Shaping a minibinder against Immunity protein 10

The target is Immunity protein 10 from Bacteroidota, or possibly one domain of it: MYKVAFKAKFAYASKEEDEEYFMVGLSEDEFDYEKYILFQKSYDKEESEDIFIECNGDQCINCCTHISISNTTMILHIEESEISIDIEHVILPENFINYLMQIFGDILQVKD

Our starting minibinder has 63 residues: MLTREEKIARALARMRAAFARPSRFGPRPSPAFYYRGDDPNGELTRRGRWRLRFDLRFFLPPR

Here is the predicted structure of the unmutated complex.
Amino acid sequence: MYKVAFKAKFAYASKEEDEEYFMVGLSEDEFDYEKYILFQKSYDKEESEDIFIECNGDQCINCCTHISISNTTMILHIEESEISIDIEHVILPENFINYLMQIFGDILQVKD
Amino acid sequence: MLTREEKIARALARMRAAFARPSRFGPRPSPAFYYRGDDPNGELTRRGRWRLRFDLRFFLPPR
């Protein structure tokens, strides 16, 4: 079992209209990042709907079995691995949850 | 302070380093996911450009 935990200080959410995909991320550092997570998914009809995940240099596609987000924590399960990110003090961009929902659909659980 | 060319080179190096090691999440996407013809010195795929854009917009400092 592989476990990742970090405290996010920065959050990103973007709908990249020129290339028709969503990009959502959290990181501990603003620059020269070492601890981070990145999500990407296309909304182009001609492109696969594969969900790309990268966390601390480790990559996979369509690998997330559980994702939840609360006011304080984001948790992901990837196979038998767990990612736990403290977001209590990070300022989420206005569309962060919306774009995260568009990436993960019904598997995203938004908790109180 | 980094120029745009230096930022691009640094971001490409980080992408190549990520492919140099196994993923702890299981099988990674193949290099062809990011690079045409599996050539890290070749043209980026659409997904390669998306990954590069992330670093250029959010994660590389002026220096």
């Amino acid at each position: 079992m592989y476990k990742v935990a970090f405290k996010a200080k920065f959050a990103y959410a973007s709908k990249e209209e020129d290339e028709e995909y969503f990009m959502v991320g959290l990181s501990e550092d603003e620059f020269d990042y070492e601890k981070y997570i990145l999500f990407q998914k296309s909304y182009d009809k001609e492109e696969s709907e594969d969900i790309f995940i990268e966390c601390n240099g480790d990559q996979c596609i369509n690998c997330c079995t559980h994702i939840s987000i609360s006011n304080t924590t984001m948790i992901l399960h990837i196979e038998e691995s767990e990612i736990s990110i403290d977001i209590e003090h990070v300022i989420l961009p206005e569309n962060f949850i919306n774009y995260l929902m568009q990436i993960f659909g019904d598997i995203l659980q938004v908790k109180d | 302070m980094l120029t745009r060319e230096e930022k691009i080179a640094r971001a490409l190096a980080r992408m190549r380093a990520a492919f140099a090691r196994p993923s702890r999440f299981g099988p990674r996407p193949s290099p062809a996911f990011y690079y045409r013809g599996d050539d890290p010195n070749g043209e980026l795929t659409r997904r390669g450009r998306w990954r590069l854009r992330f670093d250029l917009r959010f994660f590389l400092p002026p220096r």

The site is a run of target strands and loops, with hydrophobic patches among many acidic side chains. The binder meets it mainly through a long loop and its second helix. Every structure and outcome here is a prediction, unsupported by affinity measurements. Mutations are always in the binder, and the residues they contact are the target's. Each mutant is compared with the template, the best design so far.

1. We begin with R21L, R47E, W50F and F59L. R21 hydrogen-bonds to N56, R47 pairs with E47, W50 lies against E19 and Y21, and F59 against Y12 and Y33. Predicted binding is sharply reduced, and no reliable pose emerges. Placing glutamate opposite the target's E47 may contribute.

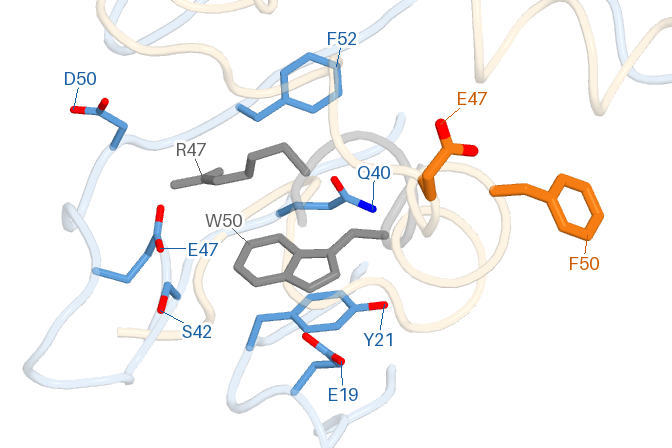
W50F and R47E overlaid on the template's pose near target E19, Y21 and E47, with old side chains gray, new ones orange and target residues blue. Dashes in these pictures mark polar contacts in a single prediction; the text goes by what most predictions agree on, which may be fewer bonds.

2. Next come F19M and R24L. F19 grazes Q59, while R24 hydrogen-bonds to Y2 and forms a salt bridge with D58. The modelled interface deteriorates. Leucine still rests on both partners but loses those side-chain bonds, the likelier cause since M19 remains peripheral.

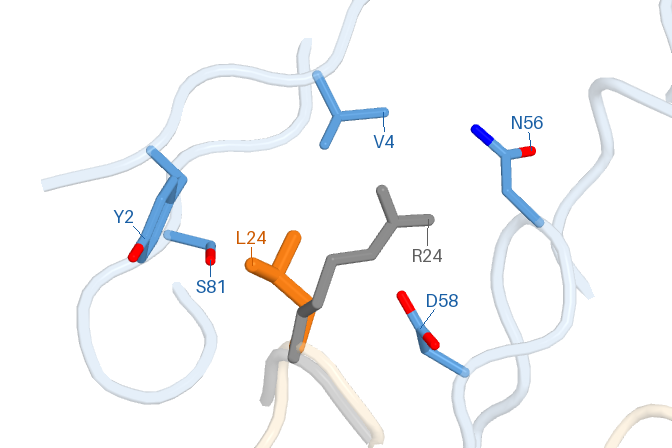
R24L beside target Y2 and D58.

3. R21A, F33D and R47A replace the arginines bonded to N56 and E47, and a ring resting on F52 and I61. This is predicted to diminish binding greatly, leaving the pose uncertain. Aspartate seems ill suited to that hydrophobic patch, and the mutant is also less positive against an acidic target.

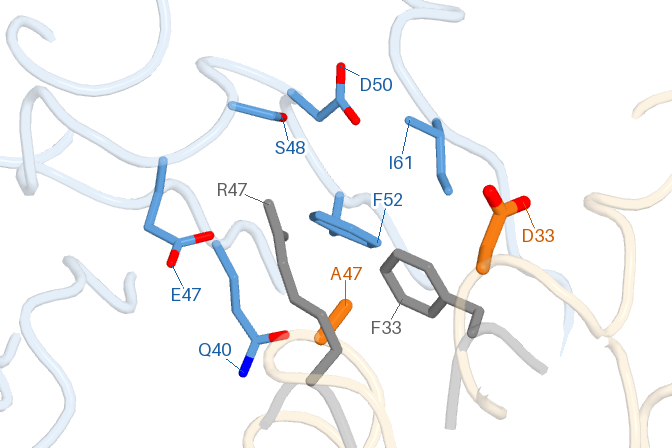
R47A and F33D near target E47, F52 and I61.

4. F54M and F58V change two helix rings that cover M23, L38 and Y12. Predicted binding is reduced. The model cannot place this mutant reliably; perhaps flexible methionine and short valine cover the patch less well.

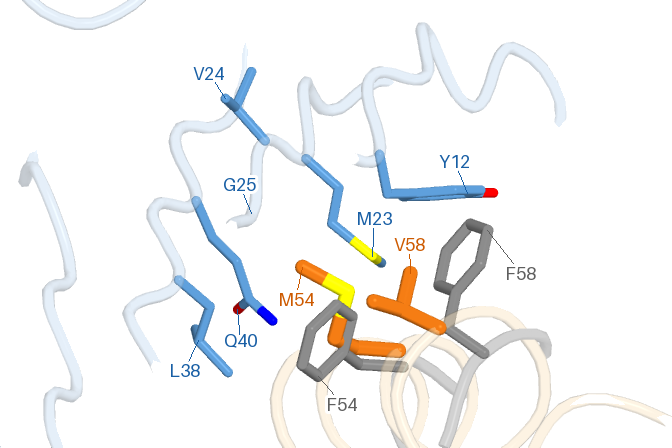
F54M and F58V near target Y12, M23 and L38.

5. Now take R49I, F54K and L60Q. R49 pairs with E19, F54 covers M23 and L38, and L60 brushes F31 and D32. The modelled interface deteriorates badly, with no dependable pose. Losing a salt bridge while putting charge on a hydrophobic patch could explain it.

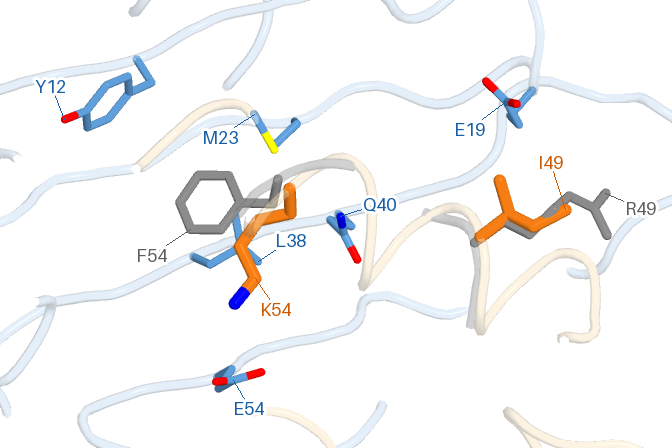
F54K and R49I near target M23, L38 and E19.

6. In R51Y with L60S, the arginine being replaced bonds to E54 and Y33, and the leucine sits at the rim. We expect much lower affinity, and the pose is unresolved. Tyrosine cannot form the salt bridge, though serine may share responsibility.

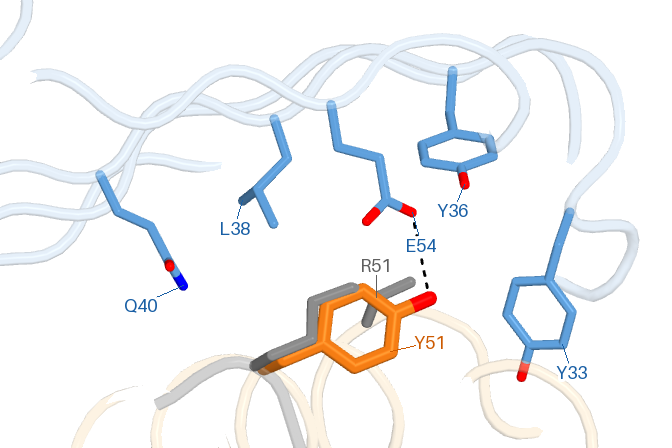
R51Y near target Y33 and E54.

7. A18I and P27N alter two residues that hardly reach Q59, with A18 also near G57. Predicted binding is improved, and this becomes the template. I18 packs against E54, G57 and Q59, while N27 hydrogen-bonds to the backbone of I61. Either could help: isoleucine reaches farther, and asparagine has the backbone NH that proline lacks.

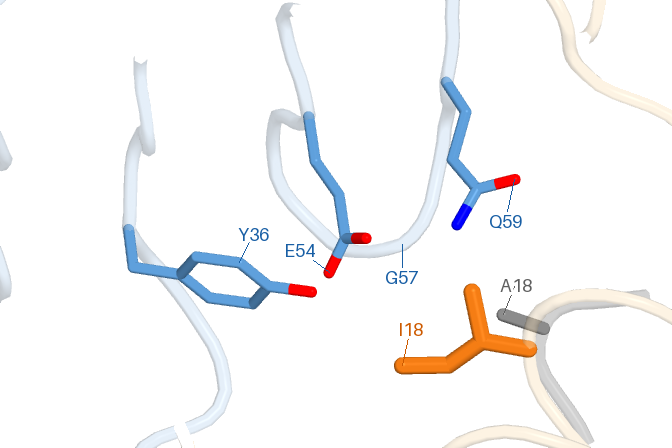
A18I beside target E54, G57 and Q59.

8. Here F25N and W50R join F54M and F58V. F25 occupies a pocket including Y2, C60 and I78, W50 contacts E19 and Y21, and F54 and F58 share M23. Predicted binding falls steeply, without a credible pose. The last two mutations already fared poorly together, and polar asparagine probably suits the pocket badly.

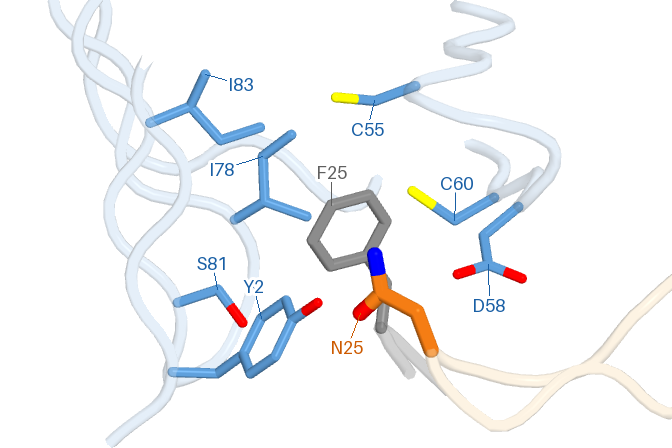
F25N among target Y2, C60, I78 and I83.

9. R24N and R28L replace one arginine bonded to Y2 and D58 and another that skims Q59. The pair is expected to reduce affinity substantially. N24 hydrogen-bonds to both partners but forms no salt bridge, and L28 stays marginal. Lost positive charge may matter, though the contacts hardly explain so large a drop.

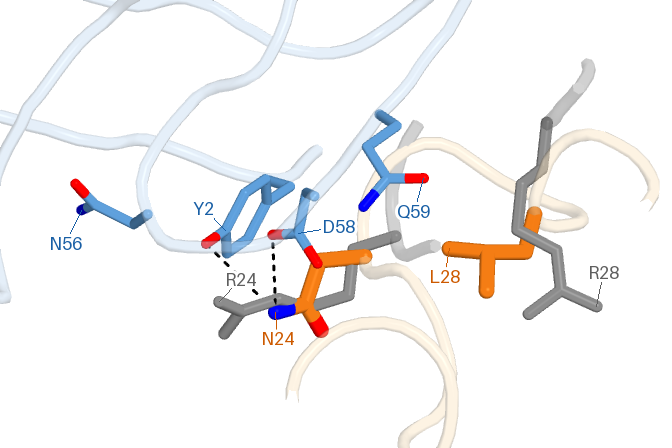
R24N and R28L near target Y2, D58 and Q59.

10. Consider R28K, F33Y and P61R. R28 lightly touches Q59, F33 rests on I61, and P61 on F31 and D32. Together they are predicted to boost binding, and all three enter the template. The binder's Y33 contacts both F52 and I61, R61 adds a salt bridge to D32, and K28 changes little. Added packing and charge pairing are both plausible reasons.

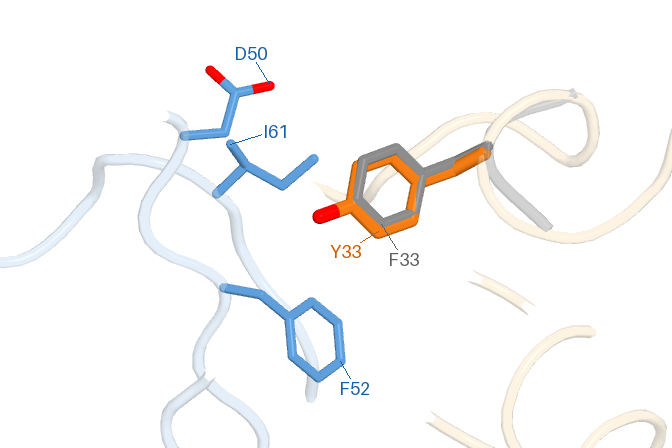
F33Y beside target F52 and I61.

11. We turn to I18R, W50L and L60F. I18 lies against E54, G57 and Q59, W50 bonds to E19 and Q40, and L60 is peripheral. Predicted binding is greatly reduced. R18 pairs with E54, but L50 makes neither hydrogen bond and F60 finds no steady partner. The new salt bridge apparently cannot offset the losses.

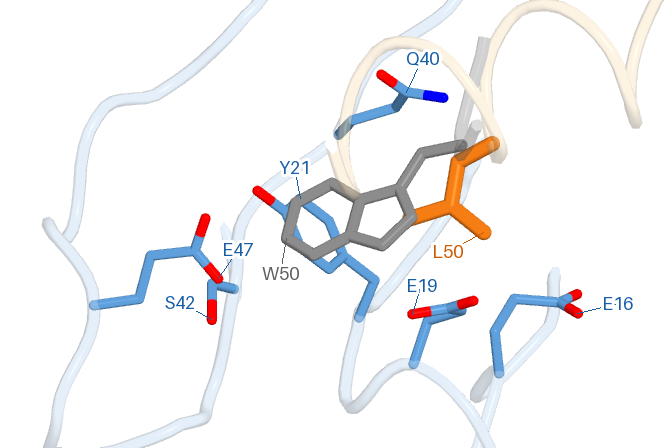
W50L near target E19, Y21 and Q40.

12. For R21Y and F58R, the template's R21 engages N56, G57 and D58, and F58 covers Y12 and M23. The modelled interface deteriorates markedly. Y21 in the binder has no lasting contact, and R58 touches only the target's Y33, so the mutant probably suffers in both regions.

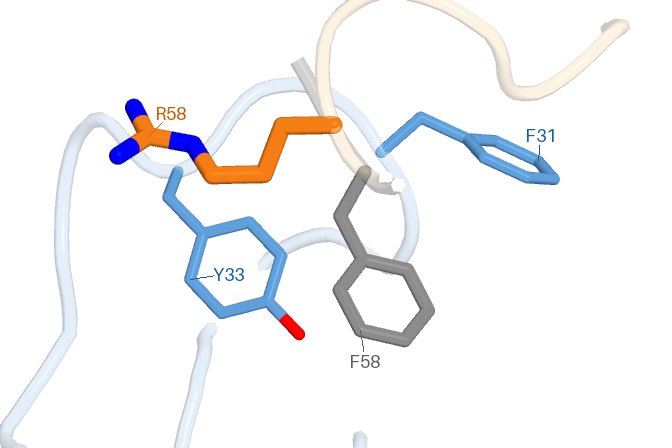
F58R near target F31 and Y33, with the template overlaid on the mutant's pose.

13. Next are S23E, Y33R and R53E. The binder's S23 hydrogen-bonds to Q59, its Y33 rests on F52 and I61, and R53 pairs with E16 and D18. Expected affinity drops sharply, and no trustworthy pose remains. The acidic surface may repel the new glutamates, and an aromatic contact is given up too.

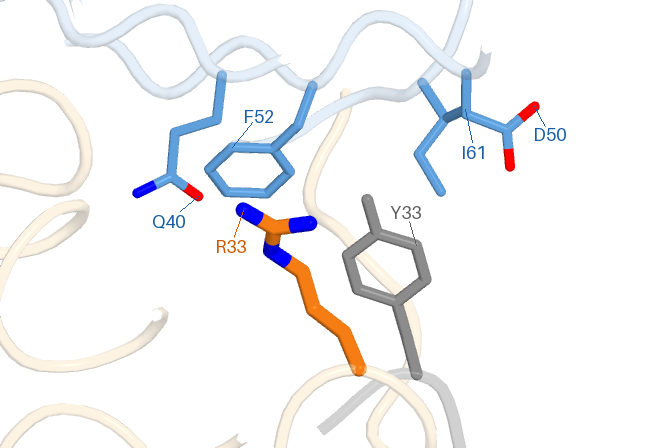
Y33R overlaid on the template's pose near target F52 and I61.

14. Y33V and Y34R change neighbouring rings that both touch F52, the first also reaching I61 and the second Q59. They are predicted to diminish binding severely. V33 scarcely reaches I61, and R34 keeps only F52. This patch seems to need broader cover.

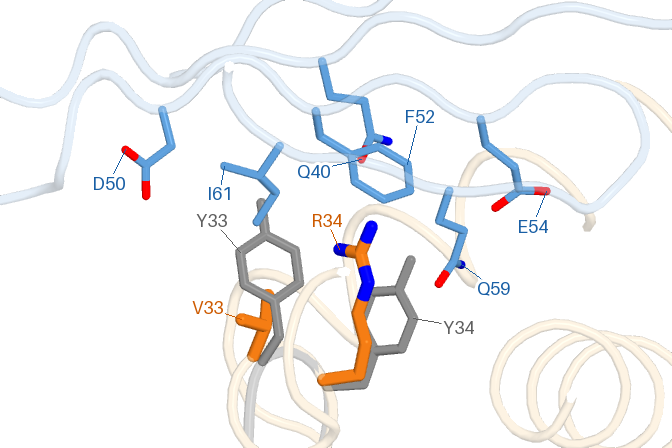
Y34R and Y33V near target F52, Q59 and I61.

15. Now come N27A, K28A, P29S and W50Y. N27 bonds to I61, K28 grazes Q59, P29 lies along Q59 to I61, and W50 holds E19 and Q40. Predicted binding is much reduced. The loop loses its bonds to I61 and most of proline's packing, while Y50 shifts toward S14. Either disruption could be responsible.

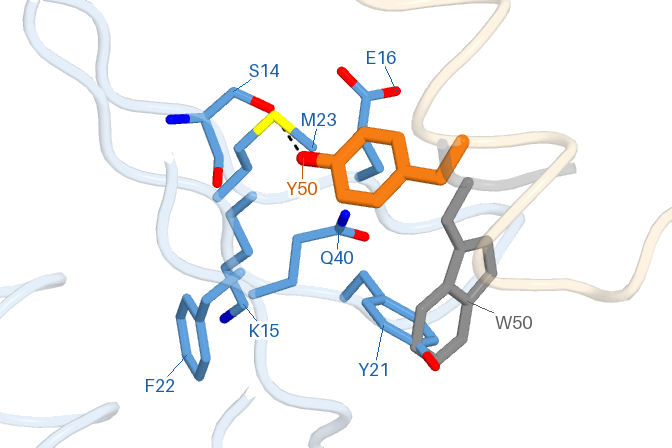
W50Y near target S14, E16 and Y21.

16. Take F25L, Y34F, W50R and R53A. F25 fills the pocket around C60, Y34 touches F52 and Q59, W50 bonds to E19 and Q40, and R53 pairs with E16 and D18. The set is expected to enhance affinity and becomes the template. L25 and F34 keep fewer contacts, and A53 gives up its salt bridges. R50, however, bonds to both E19 and Q40 and adds a salt bridge to E47. That may drive the gain, although the same mutation did not rescue mutant 8.

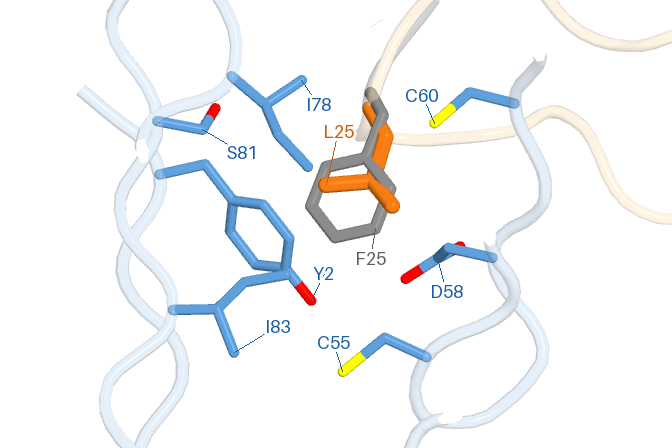
F25L among target Y2, D58, C60 and I78.

17. We try R24K, L25I, A53K and F58E. R24 bonds to Y2 and D58, L25 sits in the pocket, A53 brushes Y21, and F58 covers Y12 and M23. The modelled interface deteriorates greatly. I25 keeps the same partners and K53 pairs with D18, but K24 loses arginine's side-chain bonds and E58 leaves the hydrophobic patch. Those losses are the likely causes.

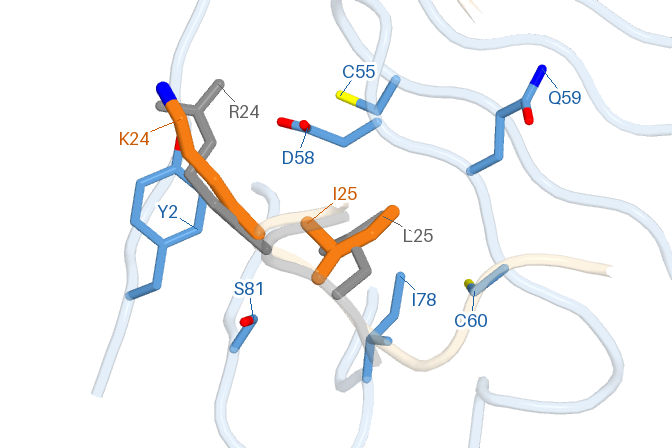
L25I and R24K near target Y2, D58, C60 and I78.

The best design is mutant 16, which also carries the mutations of mutants 7 and 10. Its predicted binding is far better than the start's, and its interface is modelled with confidence: MLTREEKIARALARMRAIFARPSRLGNKPSPAYFYRGDDPNGELTRRGRRRLAFDLRFFLRPR

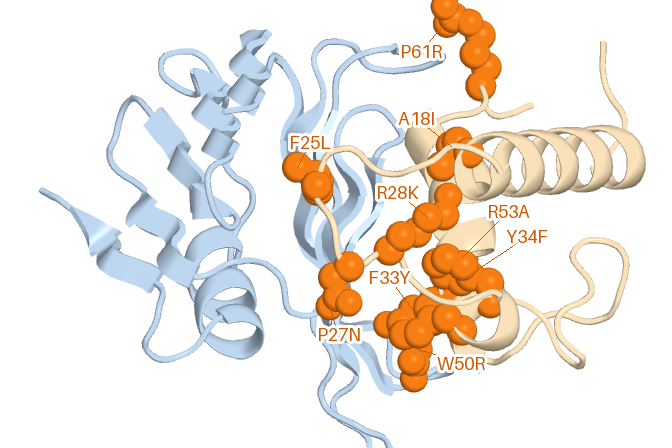
The final complex, target pale blue and binder pale orange, with side chains that differ from the start as orange spheres.

So what does this target want? Mutations always came in groups, so single-position preferences are inferences. The predictions favor hydrophobic cover in three places: binder L25 in the pocket by target C60 and I78, rings at binder 33 and 34 over target F52, and binder F54 and F58 over target M23. They also favor binder I18 against target Q59, and binder N27 and P29 along the target strand at I61.

Around these, they favor arginines facing the target's acids: binder 21 and 24 toward D58, 46, 47, 49 and 50 around E19 and E47, 51 toward E54, and 61 toward D32. The arginine at binder 53 appears dispensable. Avoid adding acidic residues, putting charged or small side chains on the hydrophobic patches, or trading away the binder's R24, even for lysine.